Student: The target is the tRNA threonylcarbamoyladenosine biosynthesis protein TsaE from a Spirochaetales bacterium.

Target sequence: MTTEILPDLKALRNFGKRFAKGLAPGAIVLLDGPLGSGKTTLCQILAQELGVAELLSSPSYALIQEYSGRCPVFHMDLYRLGGEEEFELIGGPEYLDCGGICLIEWGQRLGRSFWGPEVLTIELDFQERGRIVRWQGARP

Starting minibinder: GLEELKRQLKAVVEQIKVLTKSKVATFAEYGGNVPPEIVADYERKLGALKAEKERIFAEYLEEKAR

Backbone model:
């Protein structure tokens, strides 16, 4: 785990730009952190750097949204997910395995053991002034 | 009921799976420089299937909560 303090939105954007440079097709990125910590904003920054022109918005009942960047980008928000059966029912595993890039909020809803060791992780948390990020896997 | 909604979900998910795999392969073939009209065609077709999946899943959640 590498740690970086992000004092403001500009720092979060710069972190996201650096992290996105290490992403290749097939990557799975888990974004973790409390509500309001900046996960969706970071997903928007990552997708923009991957060439997605459309601003990402929170998925509703489908839990999964697809976008087109330099490769397909799948944004998942699993906050409302009931469990692994529902993830399978909505086709979640197929998105993980199809060769696009997955940006996943609230992946812990599936439990830690669901995710393999090759996934990239970003944890955001509140800091007195701004945010702190801990990350593992590909570089920023 | 729940079982019928699950069957409907599986059917639309299979259609999305086939089209998504095609899209990934097409993007790889063009090296990420896919003609805009091809991208728009994928997005239109997937958008329609996604909307149907969202509708069915919302019904599933409502029925499950009863």
């Amino acid at each position: 785990m590498t740690t970086e303090i992000l004092p403001d939105l500009k720092a979060l954007r710069n972190f996201g730009k650096r992290f996105a440079k290490g992403l290749a097709p097939g990557a799975i990125v888990l974004l973790d952190g409390p509500l309001g910590s900046g996960k969706t904003t970071l997903c928007q920054i990552l997708a923009q750097e991957l060439g997605v022109a459309e601003l990402l918005s929170s998925p509703s009942y489908a839990l999964i949204q697809e976008y087109s960047g330099r490769c397909p980008v799948f944004h998942m928000d699993l906050y409302r997910l009931g469990g692994e059966e529902e993830f399978e029912l909505i086709g979640g595993p197929e998105y993980l395995d199809c060769g696009g890039i997955c940006l996943i909020e609230w992946g812990q809803r599936l439990g830690r053991s669901f995710w393999g060791p090759e996934v990239l992780t970003i944890e955001l948390d509140f800091q007195e002034r701004g945010r702190i990020v801990r990350w593992q896997g590909a570089r920023p | 009921g729940l079982e019928e909604l699950k069957r409907q979900l599986k059917a639309v998910v299979e259609q999305i799976k086939v089209l998504t795999k095609s899209k990934v392969a097409t993007f790889a073939e063009y090296g990420g420089n896919v003609p805009p009209e091809i991208v728009a065609d994928y997005e239109r077709k997937l958008g329609a299937l996604k909307a149907e999946k969202e509708r069915i899943f919302a019904e599933y959640l409502e029925e499950k909560a009863r």

Tutor: All structures and outcomes here come from a prediction model rather than measurement, so real binding may differ.

Student: What does E43I do in the binder's second helix?

Tutor: It is expected to reduce affinity. E43 hydrogen-bonds to target S68, which isoleucine cannot do, and I43 finds no lasting contact. The binder also shifts, and its K23 loses polar links to target E66 and S68. The starting design remains the baseline.

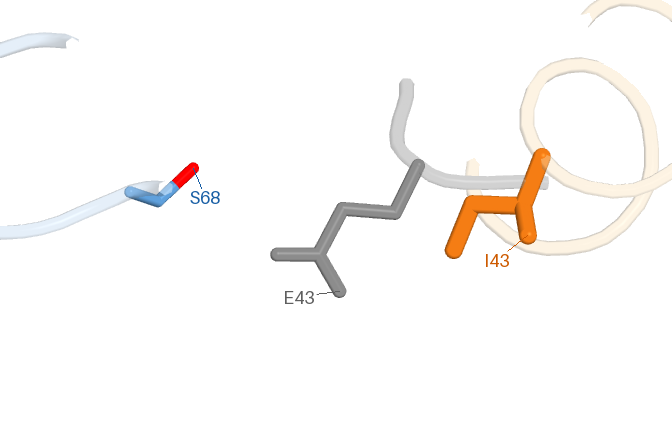
E43I near target S68, with the old side chain gray, the new one orange and target residues blue. In every panel, a dashed line is a polar contact in that particular model; the text goes by what most predictions agree on, which may be fewer bonds.

Student: And K17I, in the first helix?

Tutor: This design is expected to be a stronger binder and becomes the baseline. K17 lies against target E94 without a salt bridge. I17 keeps that contact and adds target Y95, so a branched hydrophobic side chain probably suits the aromatic neighbor better.

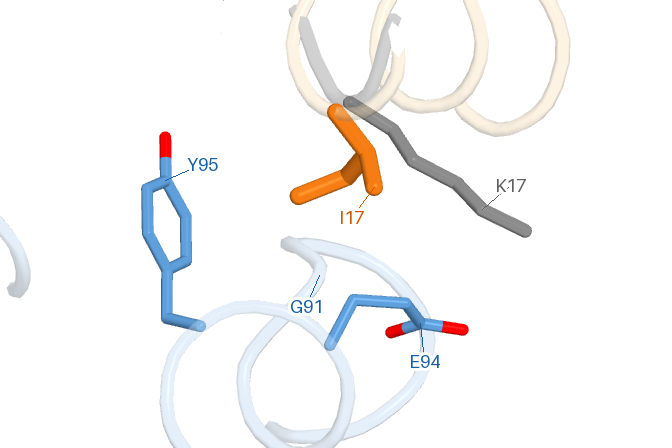
K17I with target G91, E94 and Y95.

Student: What about F27I, further along that helix?

Tutor: It is predicted to be very damaging, so the baseline stays. F27 rests against target S68, C71 and P72, whereas I27 holds no steady contact and the binder moves. Isoleucine seems too short to replace the ring.

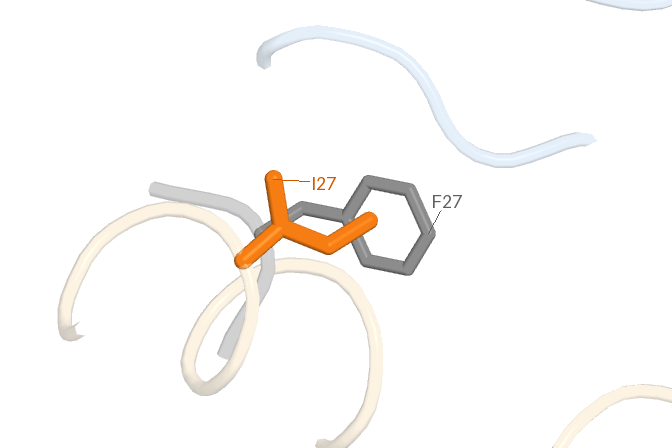
F27I, with the old binder overlaid on the new pose.

Student: How does E43R fare?

Tutor: The design is far inferior by the score. The hydrogen bond to target S68 disappears, and binder K23 and F27 both leave target P72. Arginine can form hydrogen bonds, but its length and positive charge apparently fit poorly here.

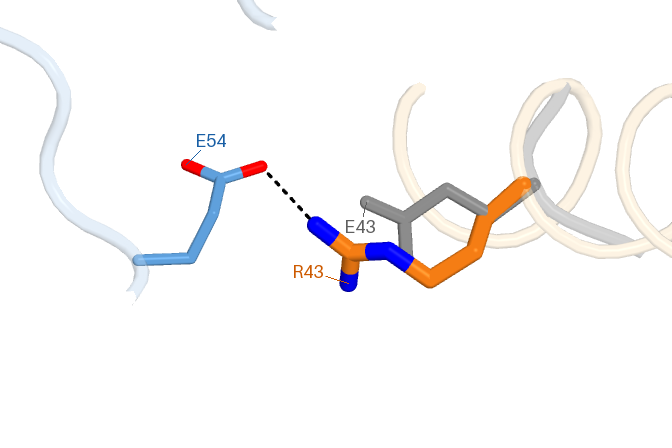
E43R near target E54, with the old binder overlaid on the new pose.

Student: What happens with F27M?

Tutor: It is predicted to diminish binding sharply. Methionine only grazes target S68 and G69, giving up the ring's contacts with C71 and P72. Hydrophobicity alone seems insufficient, and a broad, flat face may be what matters.

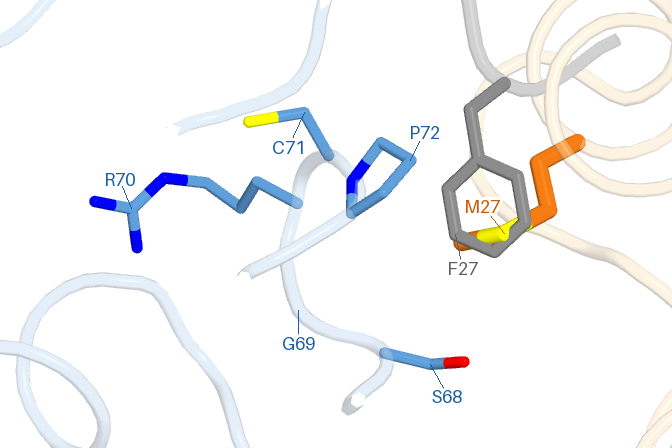
F27M with target S68, G69, R70, C71 and P72.

Student: And I17R+K23Q together?

Tutor: Expect a much weaker binder, according to the model. R17 still touches target E94 but loses Y95. Q23 stays against target P72 but lacks lysine's salt bridge to E66 and hydrogen bond to S68. Either loss could matter, and this design cannot separate them.

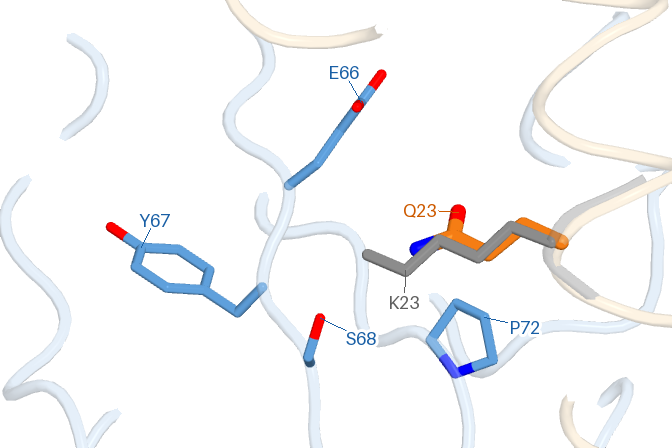
K23Q with target E66, Y67, S68 and P72.

Student: What does K23S do alone?

Tutor: It is expected to reduce affinity. Serine loses both polar links and merely brushes target P72, while binder K6 loses its salt bridge to target E85. Lysine's reach and positive charge probably both help at position 23.

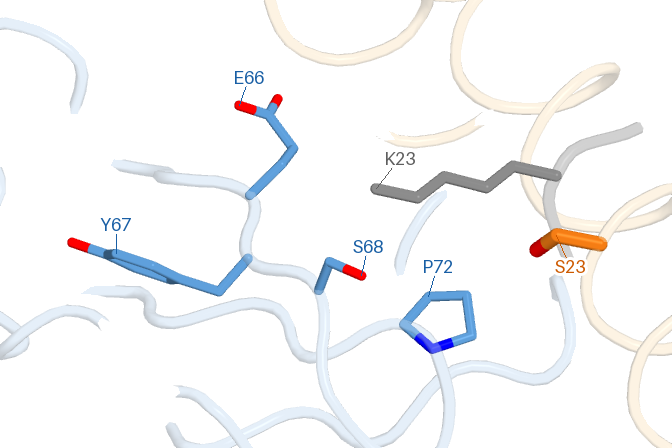
K23S with target E66, Y67, S68 and P72.

Student: How about K23E+E54P?

Tutor: The pair is predicted to be severely damaging. Binder E23 keeps the contacts with target S68 and P72, but an acid cannot form the salt bridge to E66. In the second helix, P54 still touches target A62 but loses a hydrogen bond to Q65. Proline may also distort that helix, so the blame is uncertain.

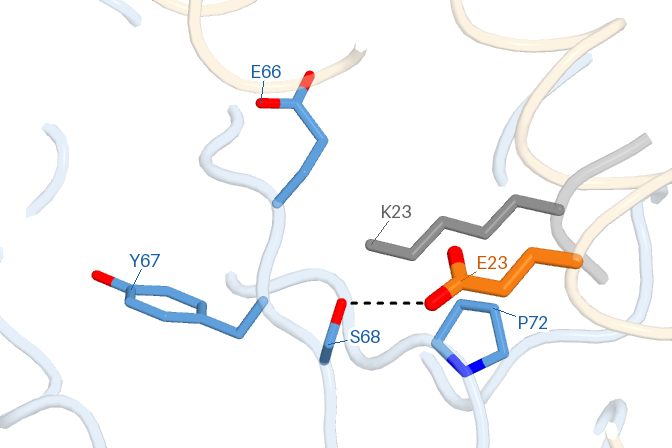
K23E with target E66, Y67, S68 and P72.

Student: What comes of K50T, in the second helix?

Tutor: It is predicted to be tolerated, without displacing the K17I baseline. There, K50 forms a salt bridge with target E66, whereas T50 hardly reaches Q65. Binder T20 gains a hydrogen bond to E66, which may compensate.

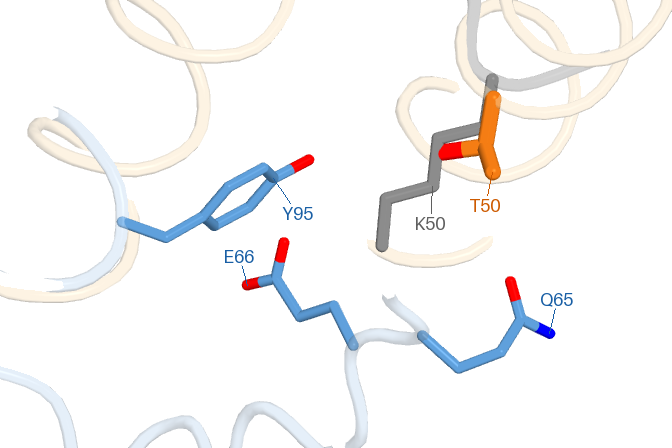
K50T with target Q65, E66 and Y95.

Student: And K50T+K53R?

Tutor: This combination is predicted to boost binding, and both substitutions join the baseline. T50 has no stable contact. K53 hydrogen-bonds to the backbone of target I90; R53 keeps that bond, adds others to the I64 backbone and Y95, and lies against I90 and Y95. Since K50T alone is neutral, the gain probably comes from arginine, whose guanidinium group can bridge several acceptors.

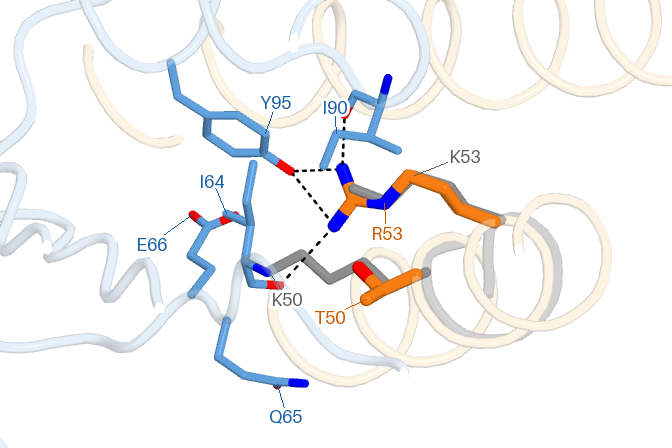
K53R and K50T with target I64, Q65, E66, I90 and Y95.

Student: What about E54D on the binder?

Tutor: It is expected to enhance affinity and is carried forward. The shorter acid keeps target A62 but loses contact with Y61 and the hydrogen bond to Q65. Binder E43 also ends up near the like-charged target E54. These changes do not explain the gain.

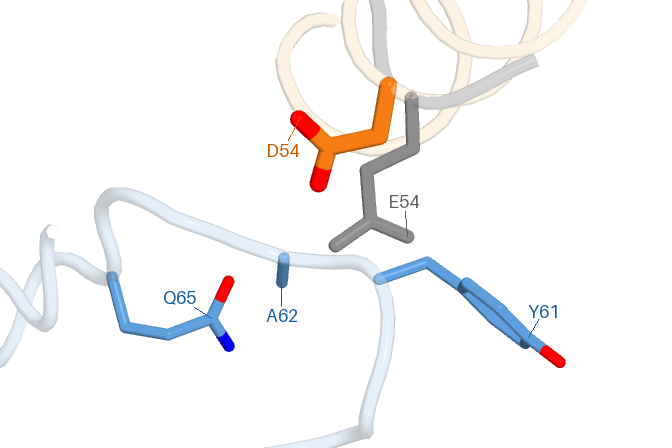
Binder E54D with target Y61, A62 and Q65.

Student: How does Y60T compare?

Tutor: It is level with the baseline by the score and is not kept. Y60 leans on target L89, while threonine makes no lasting contact. Binder L61 now touches target E86. The ring appears dispensable.

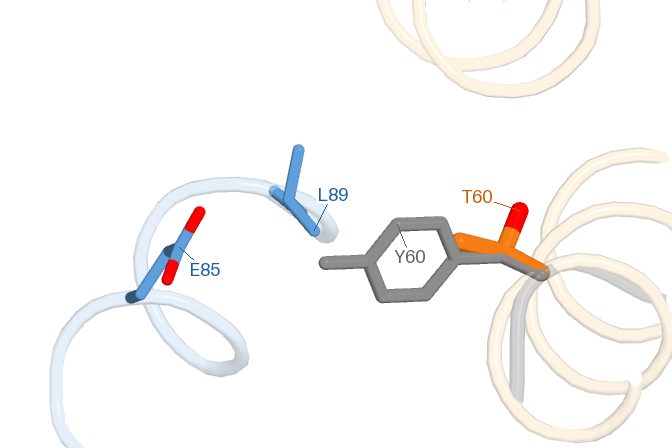
Y60T with target E85 and L89.

Student: And L9F, early in the first helix?

Tutor: That design is expected to be a far weaker binder. L9 touches target L89, and F9 reaches I90 as well. However, binder R53 loses its hold on I90 and its hydrogen bond to Y95. The larger ring may disturb a more valuable set of contacts.

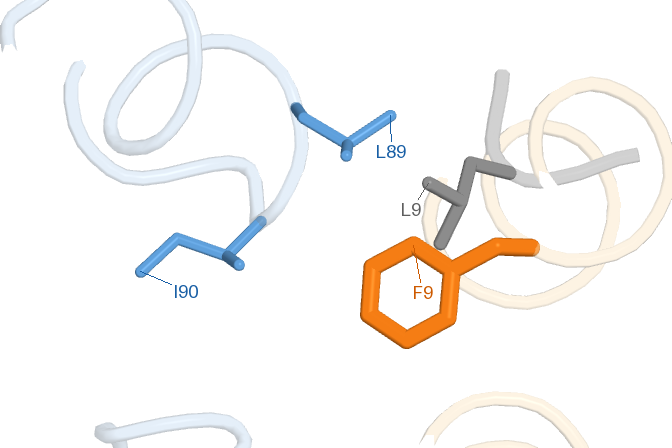
L9F with target L89 and I90.

Student: What does E43D+Y60F do?

Tutor: The pair is predicted to be tolerated, leaving the baseline unchanged. D43 preserves the hydrogen bond to target S68 and avoids the close approach to target E54. F60 touches target L89 just as tyrosine does. Both substitutions conserve the chemistry in use, which plausibly explains the tie.

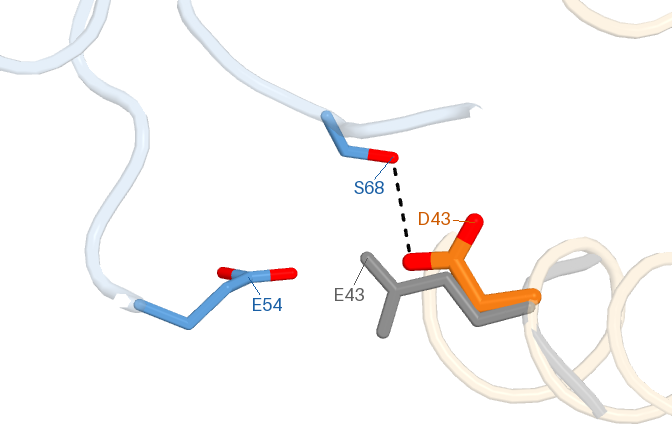
E43D with target E54 and S68.

Student: What about F27Y?

Tutor: Predicted affinity is essentially unchanged, and F27 stays. Tyrosine keeps target C71 and P72, trading S68 for R70. Set beside isoleucine and methionine, this suggests that the site favors an aromatic ring.

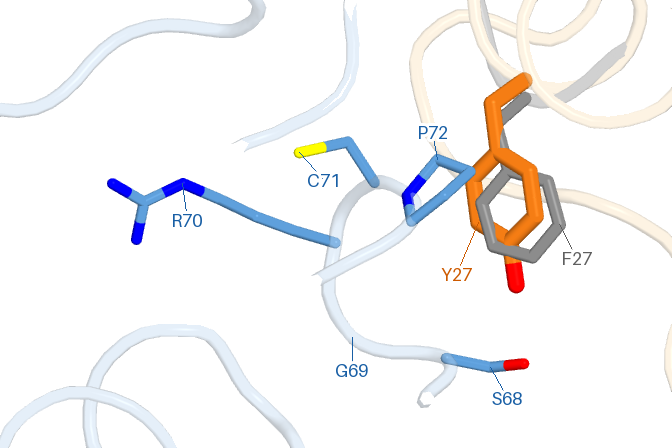
F27Y with target S68, G69, R70, C71 and P72.

Student: And V13A+F57E?

Tutor: Together they are expected to reduce affinity greatly. A13 still touches target I90. E57 keeps target L63 but loses the ring's contacts with E86 and I90, and binder R53 loses its bond to the I90 backbone. A negative charge probably suits this greasy patch beside an acid poorly, though the smaller residue at 13 may contribute.

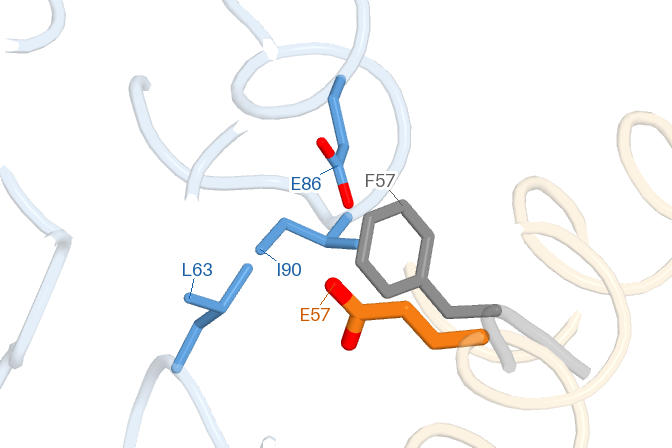
F57E with target L63, E86 and I90.

Student: How does K23E+F27Y fare?

Tutor: It is far inferior by the score, and the model cannot place the binder reliably, so the new contacts are unknown. F27Y alone is tolerated, which points toward K23E or the combination. An acid replacing the lysine that pairs with target E66 could well be repelled.

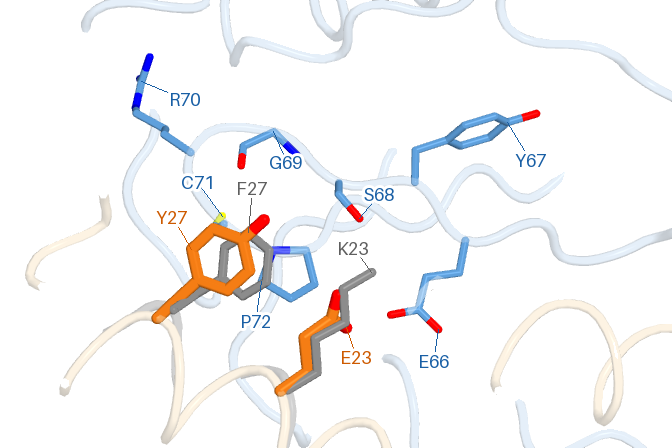
F27Y and K23E overlaid on the earlier design's pose, with target E66, Y67, S68, G69, R70, C71 and P72.

Student: Which design is best overall?

Tutor: The one carrying K17I+K50T+K53R+E54D. It is expected to be a much stronger binder than the starting design, and its interface is predicted with confidence.

Final sequence: GLEELKRQLKAVVEQIIVLTKSKVATFAEYGGNVPPEIVADYERKLGALTAERDRIFAEYLEEKAR

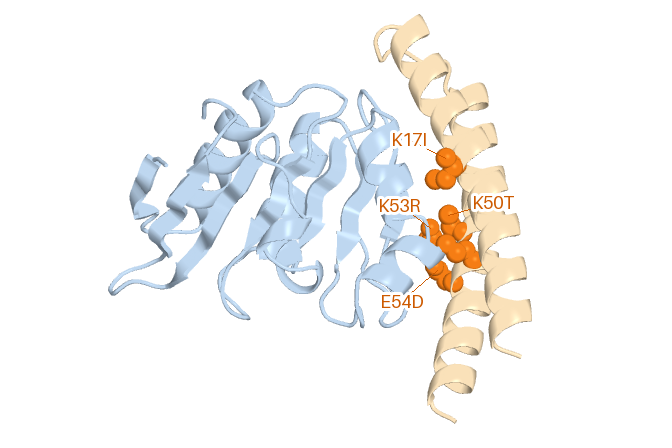
The final complex, with the target pale blue, the binder pale orange and side chains that differ from the start as orange spheres.

Student: So what does this target want from a binder?

Tutor: Around target E66 to P72, the predictions favor lysine at binder position 23, an aromatic ring at 27, and an acid at 43 that hydrogen-bonds to S68. Around target L89 to Y95, they favor leucine at 9, isoleucine at 17 and arginine at 53, which also reaches the I64 backbone. V13 and F57 against target I90 look worth keeping, although they are only changed together. Aspartate is preferred to glutamate at binder position 54 for unclear reasons, while 50 and 60 tolerate threonine.

The predictions argue against losing the positive charge at 23, aliphatic side chains at 27, isoleucine or arginine at 43, and a bulky ring at 9.